A helical surface that mixes hydrophobic side chains with amides and carboxylates poses a double problem: a binder must cover the nonpolar patches without stranding polar groups away from water or a hydrogen-bonding partner. Here that surface belonged to a contact-dependent growth inhibition system immunity protein from Yersiniaceae, and the binder was a nanobody.

Target sequence: MGNFSALEHLIQIYFGQDYYEITGATTIAGVMAFYLQDNPPSQIETLISDIAEFTAAYPNTLDDELNTRWGDDFSPELWGTTPQGFLYDVQNLALQHQG

Starting nanobody: QGQLVESGGGLVQPGGSLRLSCADAGSLFFAYSMGWYRQAPGKERELVARIIVFIGIEYADFVKGRFTISRDNAKSTLYLQMNSLKPEDTAMYYCAKEVSIRGLEPQYYWGQGTRVTVSA

Computed backbone of the complex, before any changes:
Amino acid sequence: MGNFSALEHLIQIYFGQDYYEITGATTIAGVMAFYLQDNPPSQIETLISDIAEFTAAYPNTLDDELNTRWGDDFSPELWGTTPQGFLYDVQNLALQHQG
Amino acid sequence: QGQLVESGGGLVQPGGSLRLSCADAGSLFFAYSMGWYRQAPGKERELVARIIVFIGIEYADFVKGRFTISRDNAKSTLYLQMNSLKPEDTAMYYCAKEVSIRGLEPQYYWGQGTRVTVSA
């Protein structure tokens, strides 16, 4: 199945252990504001596509799959949300930026 | 965004059917939550049906199985199949993209609408 490389990049770099040092933010919206300014439109469109493919591929197993792939670096619970909530918010923030 | 064009409205007798289409000339159609809304003269715009990404489909209570929302990502088109139409369904029907961010009011990107008139 797909790599989800743009989604991986977002999670590992911008929501990873160094998130505050990199972004200066402590909320999903704040981190996304930095990400959206820091990345070209084509990368952001790929992110939107990656999220859509990821959620379509794992509609009932998002928790398990996200944890298997990126759980060492990222926990949605520590950000006050669920895997679905995180992906939903990130998707909509990216859509708003690209619109 | 603001590039939604509805079609398929018209005059129909009670009990008849119409299929509304909403074509999106914009990009990233597949990623948006989308819905159909309606507004009768002198009334507030109300939800008819919507597809919420990651979650599913929601219908207003008044639909009662008469309408079916669907989307075709390959054609970037949202549909509303309307069966068993009643005079109270007479309204302007709008297609919308919805962007909802936690803690903020939802943003809607509306089409211009298509008129549906149900009369004997």

Numbering is sequential along each chain and follows no antibody convention. All structures and effects were computational predictions, and none was confirmed by experiment. Each mutant was built from and compared with the working design, initially the starting nanobody.

## Mutant 1

Ile55→Gly, Val99→Glu and Ser100→Gly were together predicted to be very harmful. In CDR3, Val99 had rested against target Asn92, while Ser100 had touched target Tyr88 and hydrogen-bonded to Asn92 through its backbone; Ile55 in CDR2 had only grazed target Gln84. No reliable binding mode emerged, possibly because of the added charge or loop flexibility.

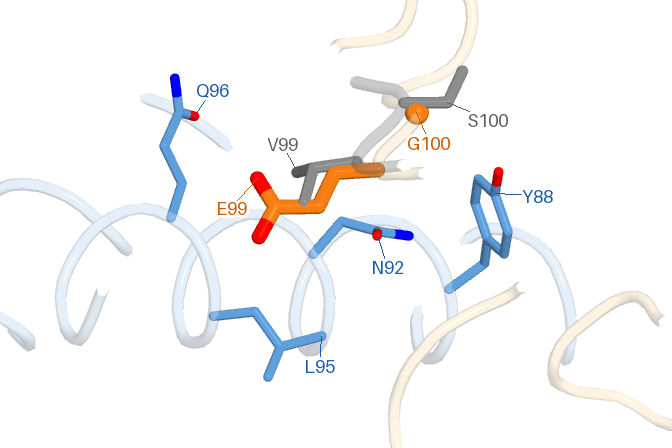
Ser100→Gly and Val99→Glu near target Tyr88 and Asn92, with old side chains gray, new ones orange and target residues blue. In every panel, a dashed line is a polar contact in that particular model; a bond that most other predictions lack is treated as absent in the text.

## Mutant 2

With Ala31→Leu, Phe54→Thr and Ile55→Leu, predicted affinity decreased sharply. Phe54 in CDR2 had nestled among target Ile51, Thr55, Gln84, Leu87, Tyr88 and Gln91. The mutant could not be placed confidently. Threonine probably covered that broad patch poorly, although the other mutations may have contributed.

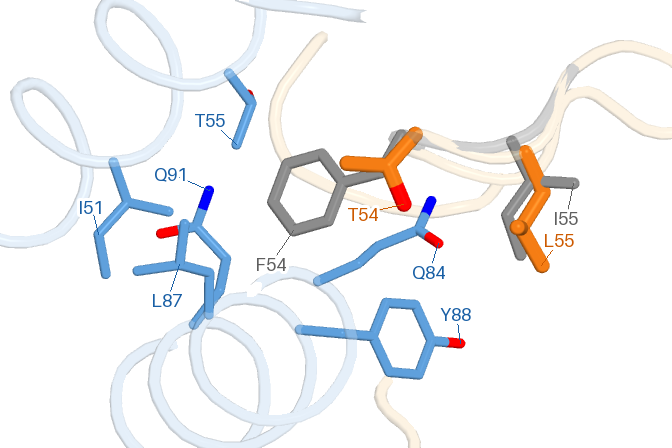
Phe54→Thr and Ile55→Leu, overlaid on the working design's pose, near target Gln84, Leu87 and Tyr88.

## Mutant 3

Phe30→Leu made the modelled interaction much weaker. This CDR1 ring had lain across target Ile48, Ser49 and Ala52, and without it the nanobody's position became uncertain. Since leucine is also hydrophobic, the site appeared to need a broad, flat side chain.

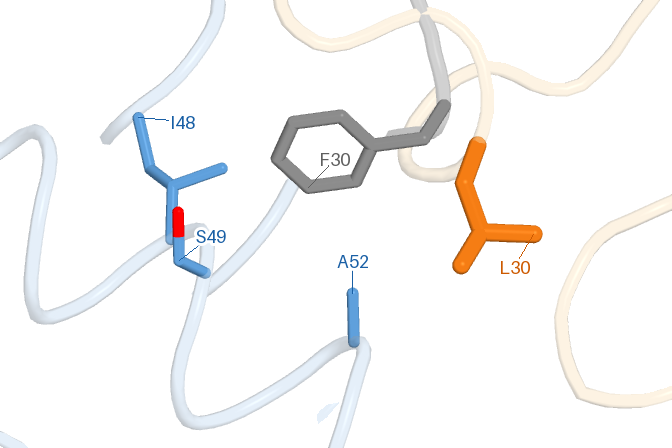
Phe30→Leu beside target Ile48, Ser49 and Ala52.

## Mutant 4

Leu28→Phe, Tyr32→Asn and Val99→Ala were predicted to destabilize the complex severely. Leu28 and Tyr32 in CDR1 had both met target Leu95, with Leu28 also reaching target Ile48. No dependable arrangement was found, so crowding by Phe28 and lost packing at the shortened side chains remained possible explanations.

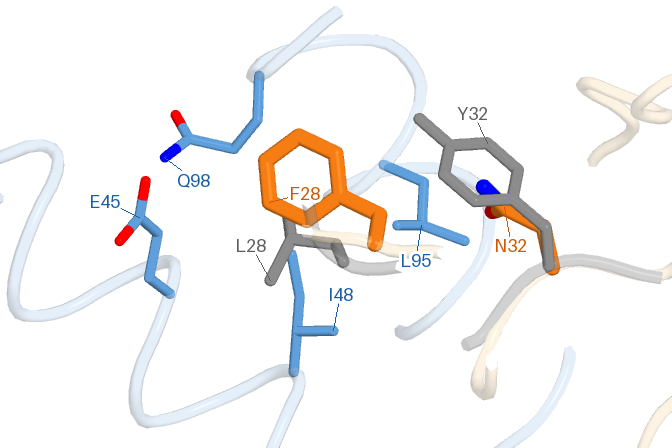
Leu28→Phe and Tyr32→Asn, superimposed on the working design's pose, near target Ile48 and Leu95.

## Mutant 5

The predicted effect of Tyr32→Lys was strongly negative. The tyrosine had leaned on target Leu95, whereas the lysine's contacts could not be established. A flexible, charged chain was presumably a poor substitute for a ring beside this nonpolar residue.

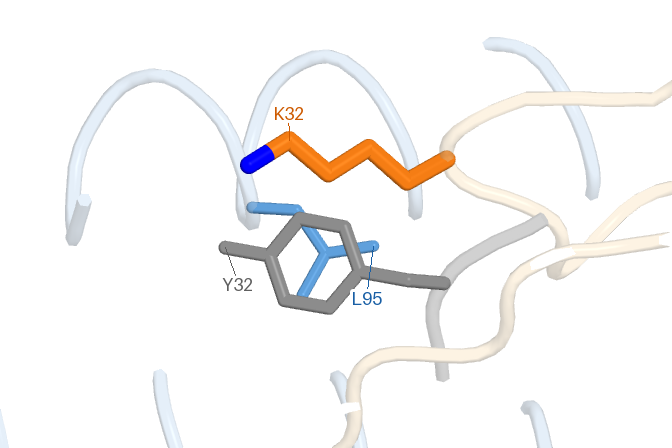
Tyr32→Lys beside target Leu95.

## Mutant 6

Combining Ala31→Val with Phe54→Tyr greatly decreased predicted affinity. Ala31 had touched target Leu95, and Phe54 had occupied the patch around target Leu87. The added branching or hydroxyl may have found no room, but the complex was too uncertain to show either.

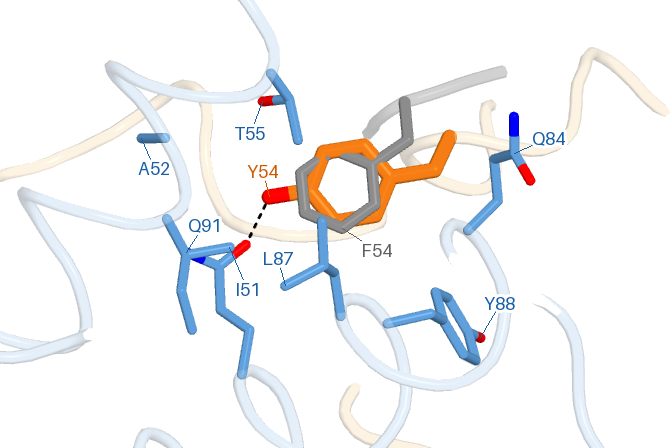
Phe54→Tyr among target Ile51, Thr55, Leu87 and Tyr88.

## Mutant 7

Tyr32→Ile with Ser33→Asn was predicted to be highly harmful. Tyr32 had contacted target Leu95, while Ser33 had scarcely reached target Tyr88. No convincing complex resulted. Isoleucine may have failed to replace the ring despite being nonpolar, though Asn33 could share the blame.

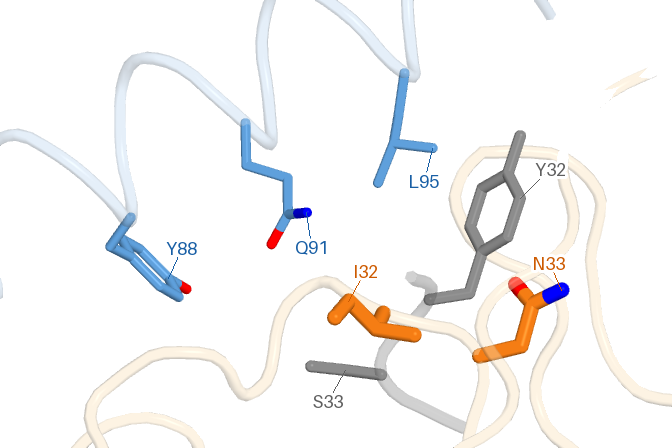
Tyr32→Ile and Ser33→Asn near target Tyr88, Gln91 and Leu95.

## Mutant 8

Ile101→Val with Arg102→Ala increased predicted affinity, and this mutant became the working design. Val101 kept the contact with target Leu93 and added Asp89, while nanobody Val99 gained target Gln96. Arg102 had formed a salt bridge with target Asp89 and hydrogen bonds to target Thr81 and the Gly85 backbone; Ala102 instead bonded to Asp89 through its own backbone. Smaller side chains may have let CDR3 settle against the helix.

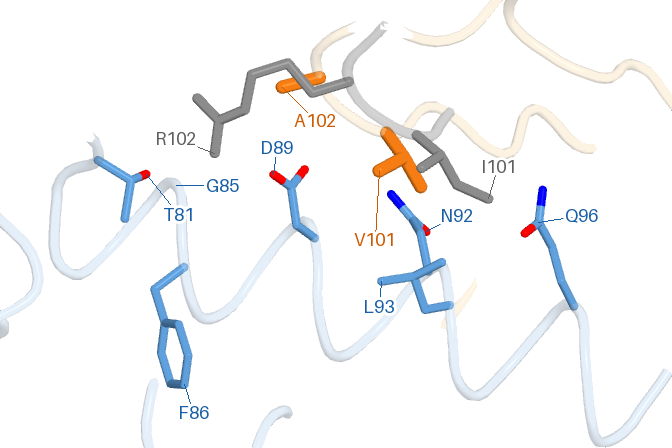
Ile101→Val and Arg102→Ala near target Thr81, Gly85, Asp89 and Leu93.

## Mutant 9

Ala31→Met had a large negative predicted effect. The alanine methyl had sat against target Leu95, and with methionine no trustworthy placement remained. This suggested a tight space, consistent with the earlier mutants carrying leucine or valine here.

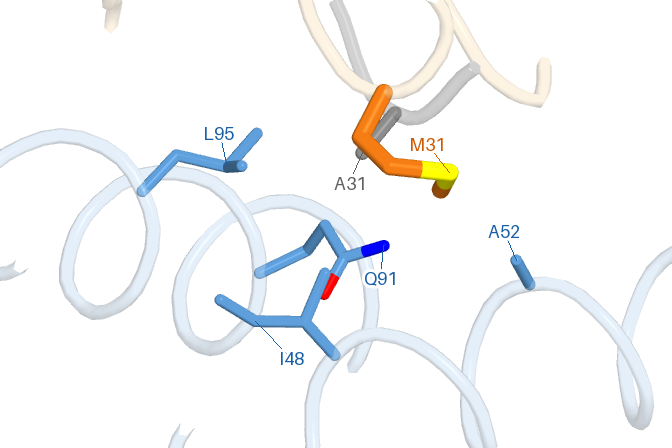
Ala31→Met near target Ile48, Gln91 and Leu95.

## Mutant 10

Val99→Ile was predicted to stabilize the complex and was carried forward. The side chain stayed against target Asn92 but exchanged Gln96 for Leu95. Its extra carbon plausibly extended the hydrophobic cover that CDR1 already gave that leucine.

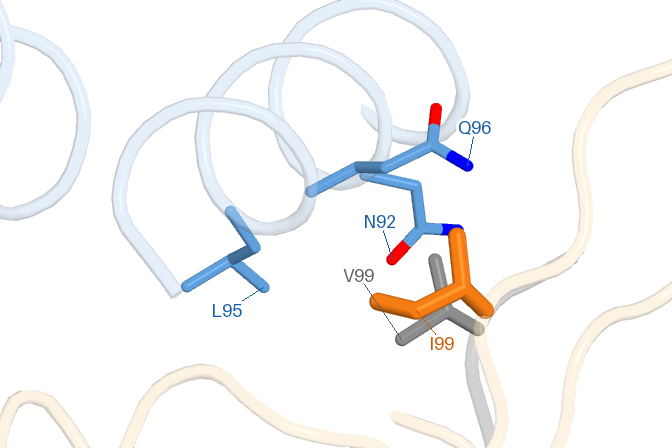
Val99→Ile beside target Asn92, Leu95 and Gln96.

## Mutant 11

The reversion Ala102→Arg weakened the modelled interaction. Arginine regained its salt bridge to target Asp89 and hydrogen bond to target Thr81, but the backbone bond to Asp89 disappeared. A close main-chain approach thus seemed worth more than charge pairing, which often yields little when exposed to water.

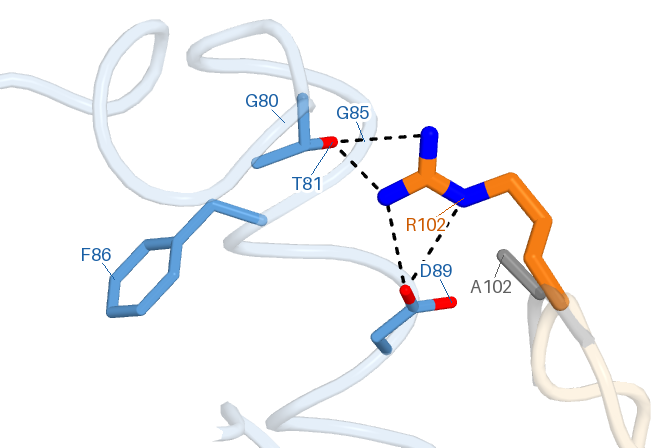
Ala102→Arg near target Thr81 and Asp89.

## Mutant 12

Predicted affinity fell steeply with Tyr32→Val and Ala102→Lys. The former residues had supplied packing against target Leu95 and a backbone bond to target Asp89, respectively; the new contacts were unresolved. Either mutation could have been responsible, given the earlier results of removing the ring or restoring a long cationic chain.

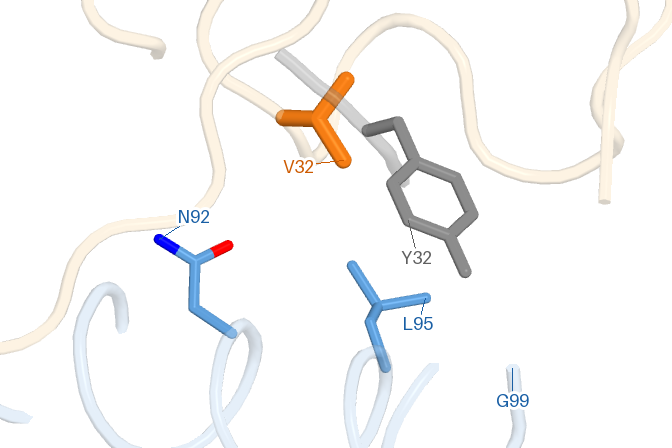
Tyr32→Val near target Asn92 and Leu95.

## Mutant 13

Phe54→Val and Ser100→Leu were predicted to destabilize the complex greatly. Val54 stayed in the phenylalanine's patch but lost target Ile51 and Gln91, along with the backbone bond to Gln84. Leu100 added a backbone bond to target Tyr88, while Ala102 lost its bond to target Asp89. The gains, which included new packing by nanobody Ile55 and Val101, apparently could not offset these losses.

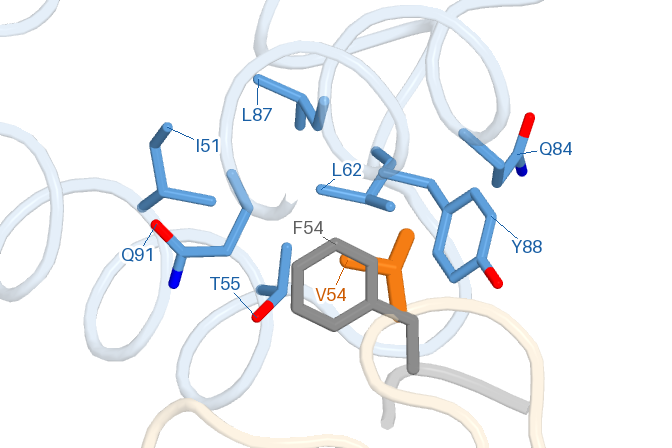
Phe54→Val among target Ile51, Thr55, Leu87, Tyr88 and Gln91.

## Mutant 14

With Phe30→Tyr, Ile99→Leu and Ala102→Ser, the modelled interaction grew stronger, and all three entered the working design. Tyr30 preserved the ring's contacts with target Ile48, Ser49 and Ala52. Leu99 reached target Gln96 as well as Asn92 and Leu95. Ser102 kept the backbone bond to target Asp89 and added one from its hydroxyl, a good donor for a carboxylate. The individual contributions were not separated.

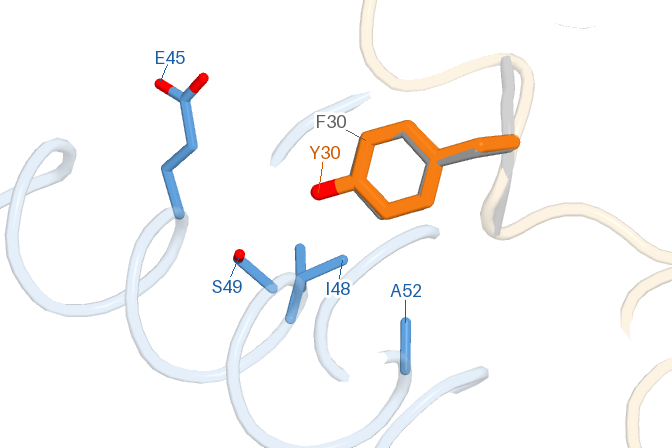
Phe30→Tyr beside target Ile48, Ser49 and Ala52.

## Mutant 15

Ala31→Phe plus Gln107→Tyr was predicted to be severely harmful. Ala31 had adjoined target Leu95, and Gln107 in CDR3 had hydrogen-bonded to target Gln96. The mutant's orientation was unreliable, perhaps through crowding at position 31, loss of the amide pairing, or both.

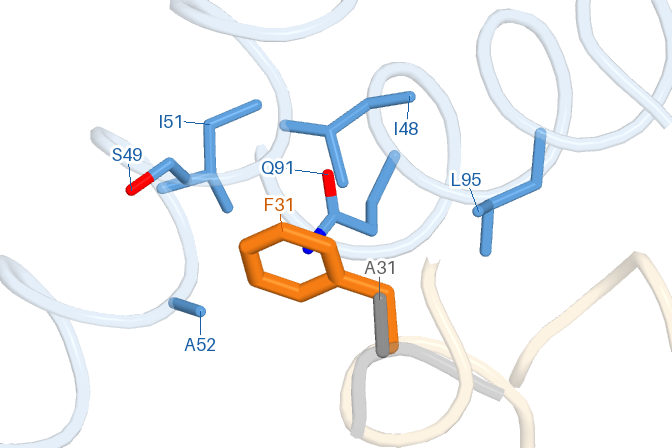
Ala31→Phe, laid over the working design's pose, near target Ile48, Gln91 and Leu95.

## Mutant 16

Leu99→Val decreased predicted affinity. Valine still touched target Asn92 and Gln96 but fell short of Leu95. Together with mutant 10, this suggested that reaching the target leucine was what made the longer side chains preferable.

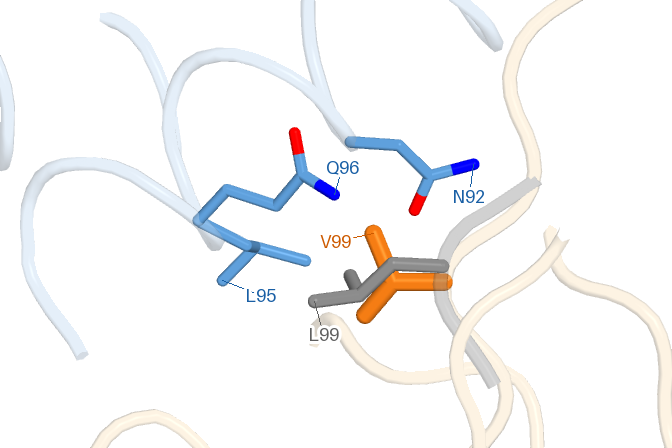
Leu99→Val beside target Asn92, Leu95 and Gln96.

## Mutant 17

For Tyr30→Phe with Val101→Pro, the predicted effect was negative. Phe30 retained the tyrosine's partners, while Pro101 kept target Leu93 and traded Asp89 for Asn92. Nanobody Ser100 lost its backbone bond to target Asn92, and nanobody Ile52 parted from target Tyr88. Proline may have distorted CDR3, although a role for the missing hydroxyl was not excluded.

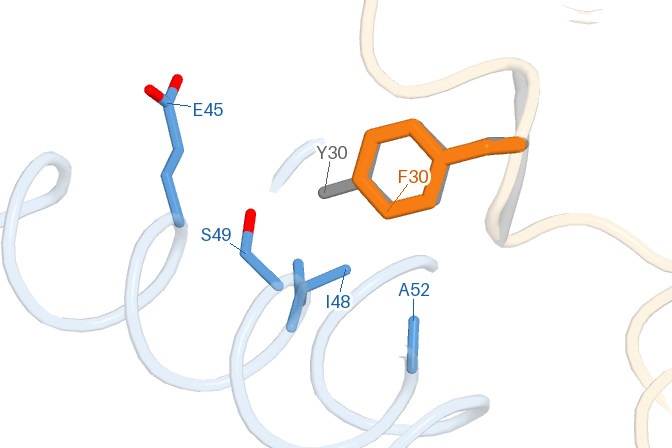
Tyr30→Phe beside target Ile48, Ser49 and Ala52.

## Mutant 18

Ile55→Val, Leu99→Val and Val101→Ile left the modelled interaction weaker. Nanobody positions 55 and 101 kept their partners, but Val99 lost target Leu95 and Gln96, and Ile52 no longer met target Tyr88. Shortening position 99, already unfavorable alone, was the simplest explanation.

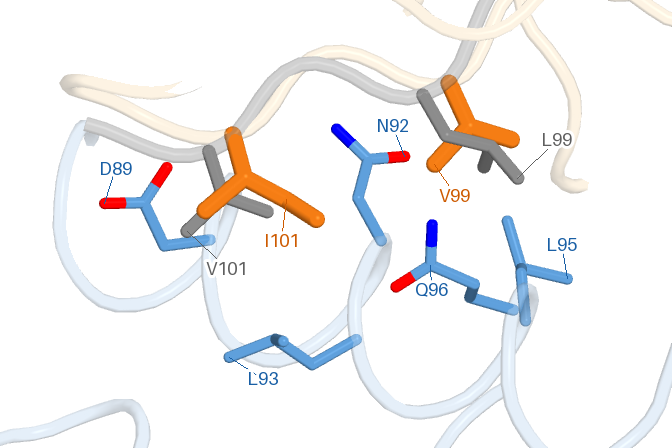
Val101→Ile and Leu99→Val near target Asp89, Leu93, Leu95 and Gln96.

## The final design

Mutant 14 was the best design overall, with a far stronger modelled interaction than the starting nanobody, from which it differed by Phe30→Tyr, Val99→Leu, Ile101→Val and Arg102→Ser.

Final nanobody: QGQLVESGGGLVQPGGSLRLSCADAGSLFYAYSMGWYRQAPGKERELVARIIVFIGIEYADFVKGRFTISRDNAKSTLYLQMNSLKPEDTAMYYCAKELSVSGLEPQYYWGQGTRVTVSA

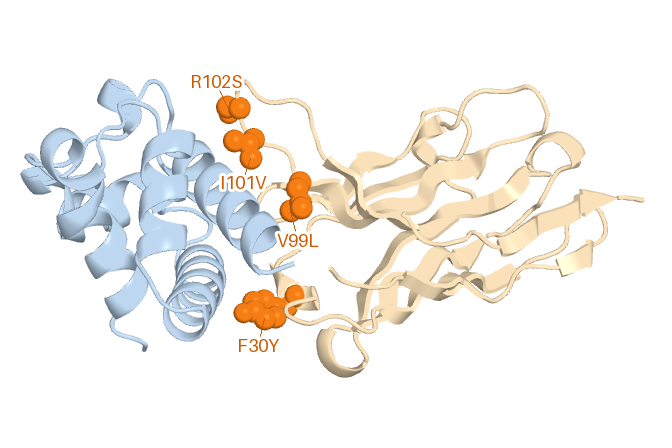
The final complex, with the target pale blue, the nanobody pale orange and side chains that differ from the start as orange spheres.

The predictions favored a binder that surrounded target Leu95 with Leu28, a small Ala31, an aromatic Tyr32 and a leucine or isoleucine at position 99. They also favored an aromatic ring at position 30, over target Ile48, Ser49 and Ala52, and phenylalanine at 54, against target Ile51, Leu87 and Tyr88, although position 54 was never changed alone. Along the more polar stretch, the preferred CDR3 carried compact residues at 101 and 102 and made hydrogen bonds from Ser102 to target Asp89, from the Ser100 backbone to target Asn92 and from Gln107 to target Gln96.

The predictions argued against enlarging nanobody position 31, removing the rings at 30, 32 or 54, shortening 99 to valine, or placing a long cationic chain at 102 for the sake of a salt bridge. Tyrosine at 54, glycine at 55 or 100 and proline at 101 were also disfavored, though only in combination with other mutations.